# Fitting a minibinder to a helical surface of mixed polarity

A protein surface that mixes hydrocarbon side chains with polar groups poses a double problem. A binder must cover the greasy parts closely while replacing the hydrogen bonds that polar groups lose when water is displaced. The site considered here, on L-2-amino-thiazoline-4-carboxylic acid hydrolase from Desulfobacterales, was such a surface: mostly helical, with leucine, isoleucine and methionine lying among glutamines.

Target sequence: MEQAIPIEECAKQRLQVLVYAFTLFTKNLMEEGVDREKVKRASDKVWTIMGGLAAEQMKPLFGESITIASLEQVGAIAEQVHGIEVKRETSESGIRTEFIECPWQKATTELNVPKDWRFCATGHVAFTETLFKGLNPKSSYKLTKAMPDGDQICEGITSV

Starting minibinder, 85 residues: SLFEKFSPEDQELVLKVAEFVKNGGSPEAPEIASEVMKNAKGASPDVLKEMLERLEKGANESPMPSIRLLALIHRVKVILEEKLQ

Structure prediction before any mutation:
Amino acid sequence: MEQAIPIEECAKQRLQVLVYAFTLFTKNLMEEGVDREKVKRASDKVWTIMGGLAAEQMKPLFGESITIASLEQVGAIAEQVHGIEVKRETSESGIRTEFIECPWQKATTELNVPKDWRFCATGHVAFTETLFKGLNPKSSYKLTKAMPDGDQICEGITSV
Amino acid sequence: SLFEKFSPEDQELVLKVAEFVKNGGSPEAPEIASEVMKNAKGASPDVLKEMLERLEKGANESPMPSIRLLALIHRVKVILEEKLQ
């Protein structure tokens, strides 16, 4: 049976549906008067849990010796899965990641989510830090620039 | 086919990939994924290409390929690229 819509386009649409659903759910909780800090903590907890699940799934593929080069691949896989476009500079001292396109940032803008209600930056850190530490406890991830904070791009720094 | 000309050890590796893909690369098969990765570094480019064909077919046929399957594809591609330099 021939597919009416290409598989790659279906995957993009599934991602957009889920990103919009998550974004609208948190926005609507805020509009219903749920305490901001409770919604933020719940959102960050979602991403912490998701980061741990990703680490568990990826761990058999990287073995015990997790290097900076390994974390580069882990990051690349996670970014592709989440539809995030990046530019990356890797050295012996760490990884600098510049985030070019982010579906969550776009969704909050398109859906007119007030800036105070945007938790994508802290959720991103929760996911990525949990994923990397799940593979190498000595790793560190830090978001040094964030568009919700007024920066022109989001920028992350990974070290071991 | 090229598969028929592989050694028994290499045939077994490709068949483990097929077993992994059959389960959608689910969390239920971490041992298969670990075993495939353990043996992939020593595999020839032809064996790695055969593995990728099966992995990519499985990912394309699944409505929800697991992150483990997608990660395995990425890792095997990296190994293949290193061997082809």
């Amino acid at each position: 049976m021939e597919q009416a819509i290409p598989i790659e386009e279906c995957a993009k649409q599934r991602l957009q549906v889920l990103v919009y659903a998550f974004t609208l759910f948190t926005k609507n909780l805020m509009e219903e008067g749920v305490d901001r800090e409770k919604v933020k903590r719940a959102s960050d907890k979602v991403w912490t849990i998701m980061g741990g699940l990703a680490a568990e799934q990826m761990k058999p593929l990287f073995g015990e010796s997790i290097t900076i080069a390994s974390l580069e691949q882990v990051g690349a896989i996670a970014e592709q899965v989440h539809g995030i476009e990046v530019k990356r500079e890797t050295s012996e001292s760490g990884i600098r990641t510049e985030f070019i396109e982010c579906p969550w940032q776009k969704a909050t803008t398109e859906l007119n989510v007030p800036k105070d209600w945007r938790f994508c930056a802290t959720g991103h850190v929760a996911f990525t830090e949990t994923l990397f530490k799940g593979l190498n406890p000595k790793s560190s991830y830090k978001l040094t620039k964030a568009m919700p904070d007024g920066d022109q791009i989001c920028e992350g720094i990974t070290s071991v | 086919s090229l598969f028929e000309k592989f050694s028994p050890e290499d045939q077994e590796l490709v068949l483990k990939v097929a077993e992994f893909v059959k389960n959608g690369g689910s969390p239920e098969a971490p041992e298969i994924a670990s075993e495939v990765m353990k043996n992939a570094k020593g595999a020839s480019p032809d064996v790695l290409k055969e593995m990728l064909e099966r992995l990519e077919k499985g990912a394309n046929e699944s409505p929800m390929p697991s992150i483990r399957l997608l990660a395995l594809i990425h890792r095997v591609k990296v190994i293949l690229e290193e061997k082809l330099q």

All structures and binding outcomes described here were predicted by computation, and none was measured.

At the start, the binder's fourth helix supplied most of the interface through Ile67, Arg68, Ala71, Leu72, His74, Arg75 and Val78. Met37, on its second helix, touched target Leu61, and the backbone of its loop residue Pro63 hydrogen-bonded to target Arg14. Each mutant was made from, and compared with, the best design up to that point, called the parent.

## The fourth helix and its neighbours

Should the binder carry phenylalanine in place of Arg68 and valine in place of Ala71, the prediction ran, its affinity would fall steeply. In the parent, Arg68 hydrogen-bonded to the backbone of target Glu56 and Gln57, and Ala71 rested against target Ile77. Phenylalanine's side chain cannot donate such bonds, and branched valine needs more room than alanine. Either might have hurt, but the mutant could not be placed reliably on the target, and the parent was kept.

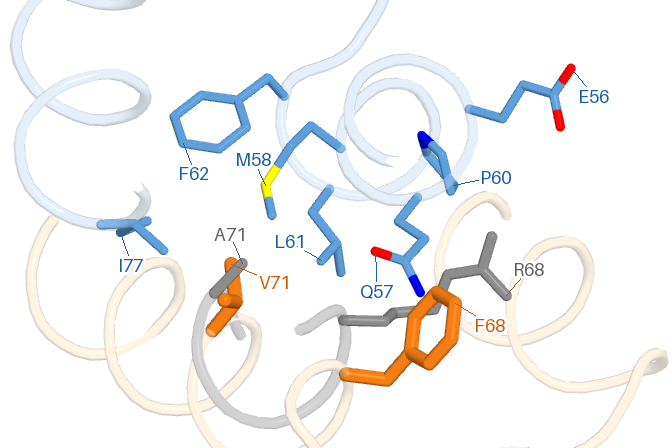
Phenylalanine in place of Arg68 and valine in place of Ala71 near target Glu56, Gln57 and Ile77, with old side chains gray, new ones orange and target residues blue. Each close-up shows one of several predicted models, with close polar atoms joined by dashes; the text counts only contacts that most of the models share.

Computationally, the binder carrying glutamine in place of Ser34 and leucine in place of Ile67 bound more favorably than the parent. On the second helix, Ser34 had only grazed target Pro60, whereas the longer glutamine settled against it. Leu67 kept isoleucine's contacts with target Ala54, Gln57 and Met58 but lost Val81. Leucine branches farther from the backbone and generally suits a helix better, which may have helped, although this mutant alone could not assign the credit. Both substitutions were carried forward.

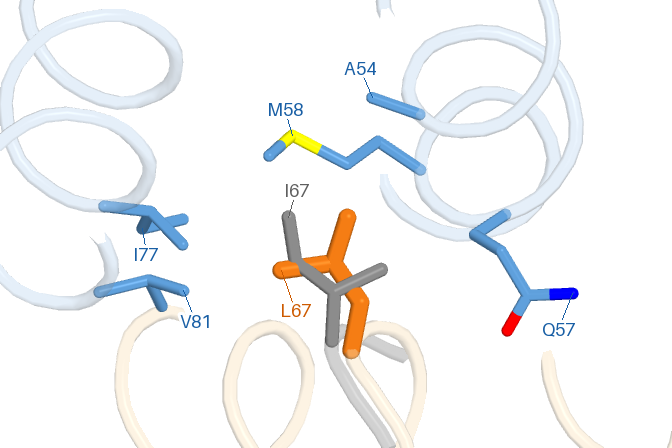
Leucine in place of Ile67, with target Ala54, Gln57, Met58 and Val81.

The model said that alanine in place of Pro27, together with glutamate in place of Ala71, greatly weakened the interface. Pro27 lay in a binder loop without lasting target contact, while Ala71 faced target Ile77. No dependable pose emerged. Pressing a charge against hydrocarbon was a plausible cause, but losing proline's stiffness could also have mattered. Neither substitution was retained.

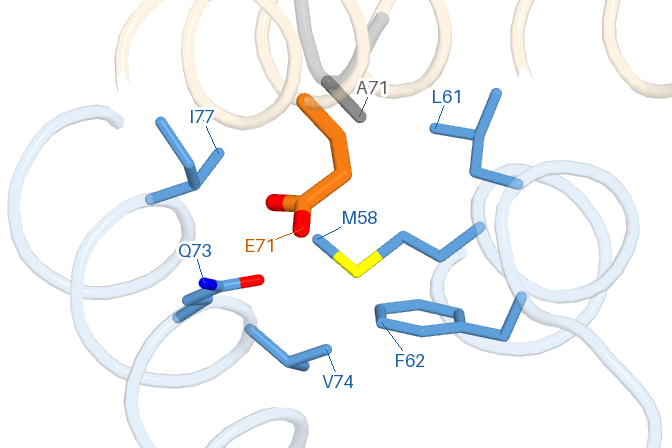
Glutamate in place of Ala71, with target Met58, Leu61, Phe62 and Ile77.

It seemed that phenylalanine in place of Arg68, this time alone, left predicted affinity far lower. The residue's own backbone still bonded to target Gln57, and the ring lay against target Pro60 and Leu61, but the side-chain bonds to the backbone of Glu56 and Gln57 were gone. Elsewhere, binder Gln34 gained a hydrogen bond to the Pro60 backbone, and binder Met37 lost touch with Leu61. The new contacts apparently could not repay these losses, and arginine stayed.

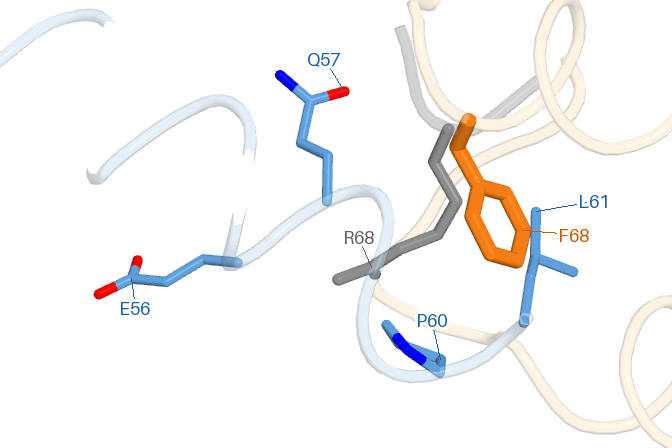
Phenylalanine in place of Arg68, with target Glu56, Gln57, Pro60 and Leu61.

Were the binder to carry tyrosine in place of Leu67 and asparagine in place of Leu72, its affinity was expected to drop sharply. Leu67 had fitted against target Ala54, Gln57 and Met58, and Leu72 against target Leu61. The mutant's position on the target was uncertain. Tyrosine may have been too bulky, or asparagine too polar to partner a leucine, and the two effects could not be separated. Both leucines remained.

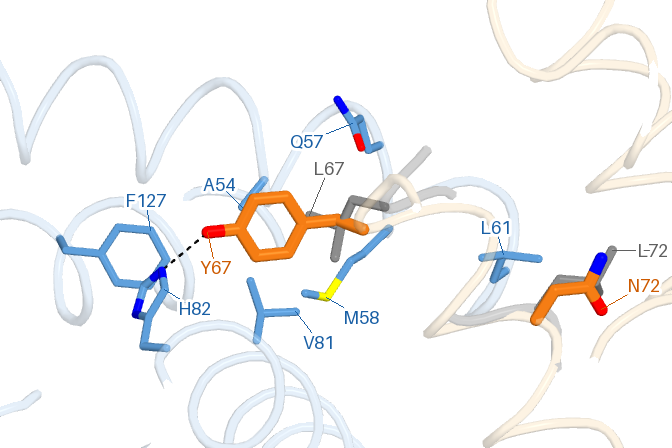
Tyrosine in place of Leu67 and asparagine in place of Leu72, with target Ala54, Gln57, Met58 and Leu61.

In the computation, the binder with tyrosine in place of His74 bound better than the parent. Histidine had touched target Gln73 and Ile77 from the fourth helix. Tyrosine preserved those contacts and also reached target Ala76, so its larger ring probably covered more of that target helix. This mutant became the parent.

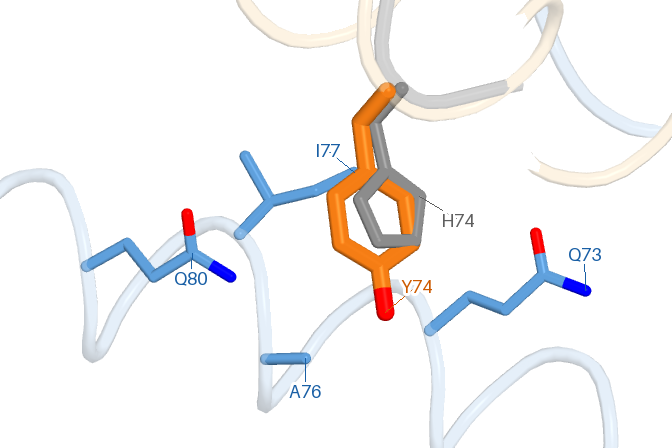
Tyrosine in place of His74, with target Gln73, Ala76, Ile77 and Gln80.

According to the model, aspartate in place of Ser66 weakened the interface. This loop serine, just before the binder's fourth helix, had brushed target Gln57, while aspartate made no persistent contact. Nearby, binder Arg68 gained a hydrogen bond to Gln57 but lost both its bond to the backbone of target Glu56 and the bond from its own backbone to Gln57. The negative charge may have disturbed the arginine, showing how a peripheral substitution could act through a neighbour. Serine was kept.

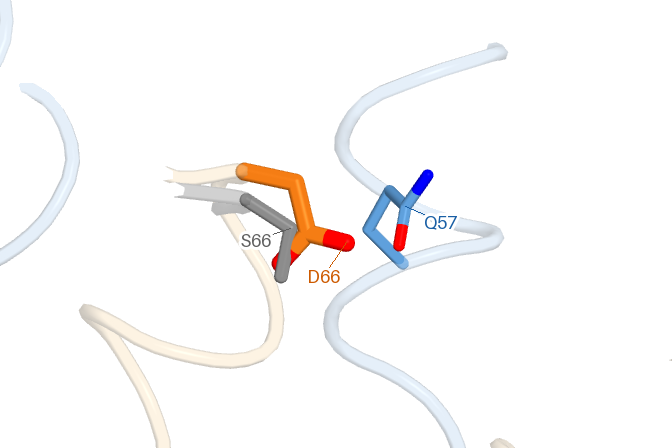
Aspartate in place of Ser66, with target Gln57.

Arginine in place of Ala71 appeared to leave modelled affinity much lower. Alanine's methyl group had sat against target Ile77, and with arginine there was no trustworthy pose. Because this substitution came alone, it implicated position 71 directly. A shortage of room would account for it and would also fit the earlier mutants containing valine and glutamate, both larger than alanine. The parent was unchanged.

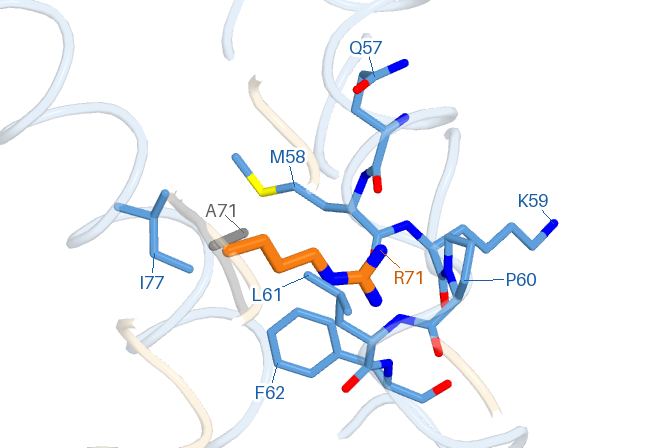
Arginine in place of Ala71, laid onto the parent's pose, with target Met58, Leu61, Phe62 and Ile77.

Should the binder carry lysine in place of Arg68, its affinity was predicted to fall. Lysine still lay against target Gln57 and bonded to it through its own backbone, but lost arginine's contact with target Pro60 and the side-chain bonds to the backbone of Glu56 and Gln57. Positive charge alone therefore seemed insufficient. Arginine, whose broad guanidinium group can reach neighbouring carbonyls at once, was retained.

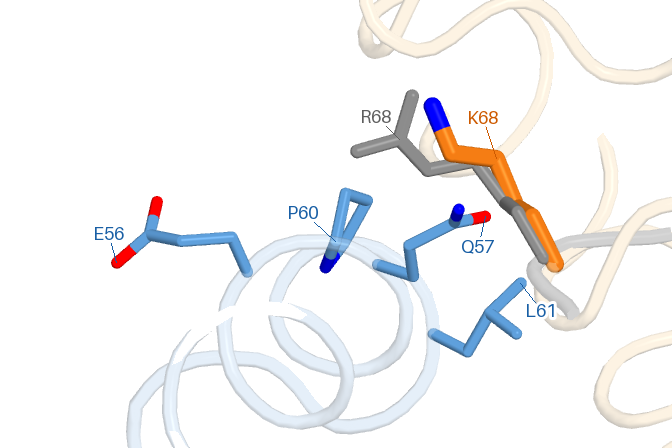
Lysine in place of Arg68, with target Glu56, Gln57, Pro60 and Leu61.

## The rim near target Pro60 and the adjoining core

Computationally, the binder carrying asparagine in place of Gly25 compared favorably with the parent. The loop glycine had made only glancing contact with target Gln57, asparagine formed no stable contact, and binder Pro30 drew back from target Pro60. These contacts did not explain the gain. Asn25 passed into the new parent.

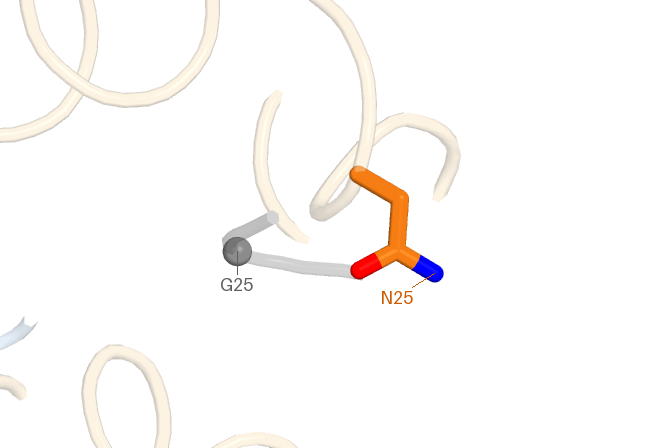
Asparagine in place of Gly25, with the old binder laid onto the new pose and no target residue close enough to draw.

The model indicated that serine in place of Gln34 left the interface about as strong as before. Both side chains met target Pro60 in this background. Since undoing the earlier substitution made little difference, Leu67 was the likelier source of the gain when the two arrived together, although the binder had since changed elsewhere. The parent kept Gln34.

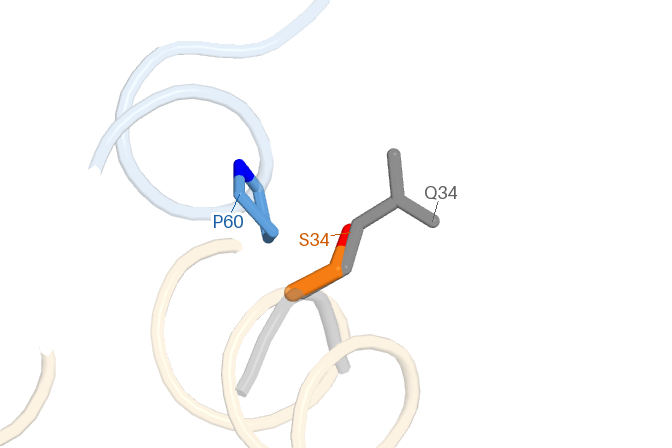
Serine in place of Gln34, with target Pro60.

It seemed that lysine in place of Leu72 and isoleucine in place of Arg75 left computed affinity far lower. In the parent, Leu72 touched target Leu61, while Arg75 hydrogen-bonded to that residue's backbone and to target Gln73, and leaned on target Phe62. The mutant gave no reliable pose and was set aside. Lysine brought charge to a greasy contact and isoleucine removed hydrogen-bond donors, so either could have been responsible.

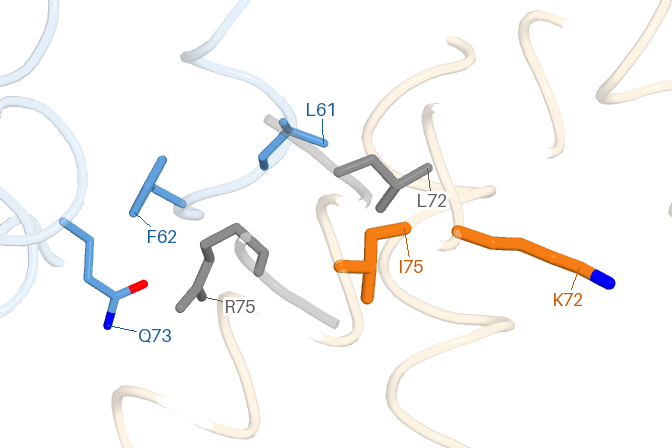
Lysine in place of Leu72 and isoleucine in place of Arg75, laid onto the parent's pose, with target Leu61, Phe62 and Gln73.

Were the binder to carry arginine in place of Gln34, its affinity was expected to hold roughly steady. Arginine rested against target Pro60 as glutamine had. With serine, glutamine and arginine faring alike, this looked like an edge position that could accommodate differences in length and charge. Glutamine stayed.

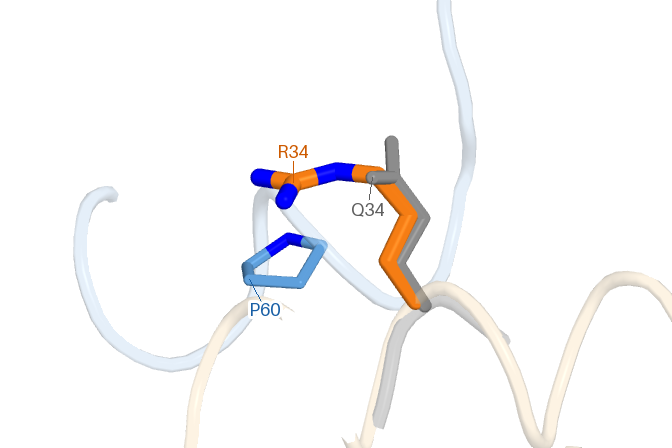
Arginine in place of Gln34, with target Pro60.

As computed, the binder with asparagine in place of Leu67 bound far less favorably than the parent. Asparagine stayed against target Gln57 and added a hydrogen bond to it, but lost target Ala54 and Met58. An interface hydrogen bond largely replaces one already made with water, so it probably returned too little to offset the lost hydrophobic contact. Leucine was retained.

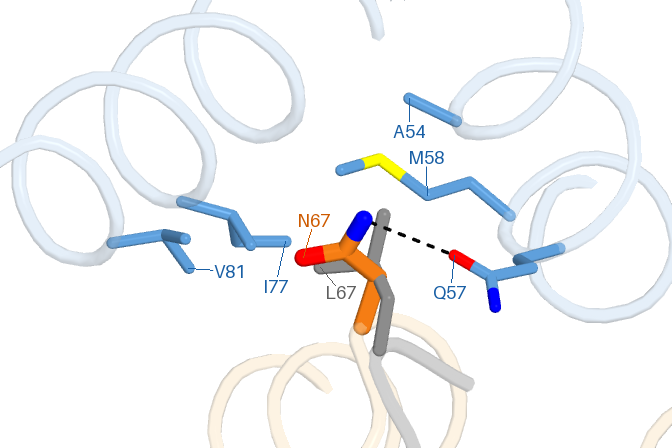
Asparagine in place of Leu67, with target Ala54, Gln57 and Met58.

The model said that tryptophan in place of Pro30 weakened the interface. Proline, on the binder's second helix, had scarcely reached target Pro60. Tryptophan spread across target Glu56, Lys59 and Pro60, and binder Ala33 also came against Pro60. The added contacts did not explain the decline, though the large ring or the loss of proline may have unsettled the helix. The substitution was dropped.

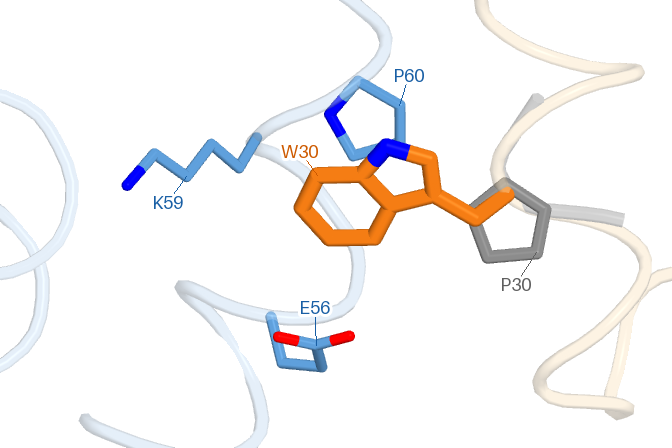
Tryptophan in place of Pro30, with target Glu56, Lys59 and Pro60.

## The whole interface

The best design carried asparagine in place of Gly25, glutamine in place of Ser34, leucine in place of Ile67 and tyrosine in place of His74. It was predicted to bind far better than the starting design, and its interface was modelled with confidence.

Final sequence: SLFEKFSPEDQELVLKVAEFVKNGNSPEAPEIAQEVMKNAKGASPDVLKEMLERLEKGANESPMPSLRLLALIYRVKVILEEKLQ

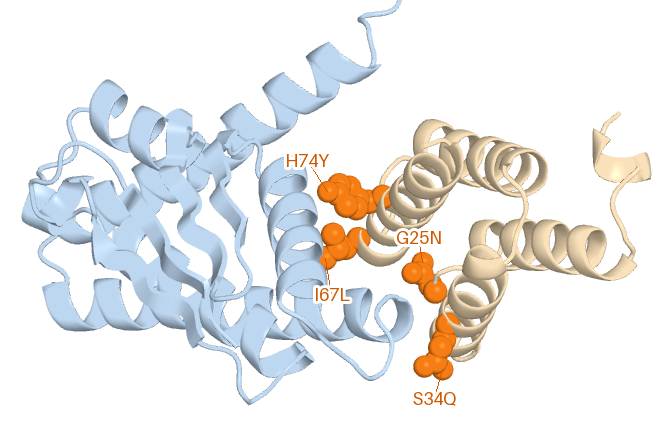
The final complex, with the target pale blue, the binder pale orange and side chains that differ from the start as orange spheres.

The predictions favored an interface carried by the binder's fourth helix, with closely fitting hydrocarbon at its centre: Leu67 against target Ala54, Gln57 and Met58, small Ala71 against target Ile77, and Leu72, joined by the second helix's Met37, against target Leu61. They preferred tyrosine at binder position 74, spanning target Gln73, Ala76 and Ile77, and arginine at 68, bonding to the target backbone. Binder Arg75 made similar bonds, but it and Leu72 were changed only in double mutants, while binder Met37 and Val78, the latter against target Gln73, were never varied. At the binder's periphery, position 34 was tolerant, and asparagine was favored at 25 for no evident reason.

The predictions argued against enlarging binder Ala71, putting polar asparagine at 67, exchanging Arg68 even for lysine, or introducing aspartate at 66 or tryptophan at 30. They favored preserving the snug nonpolar fit and arginine's bonds to the target backbone over simply adding contacts.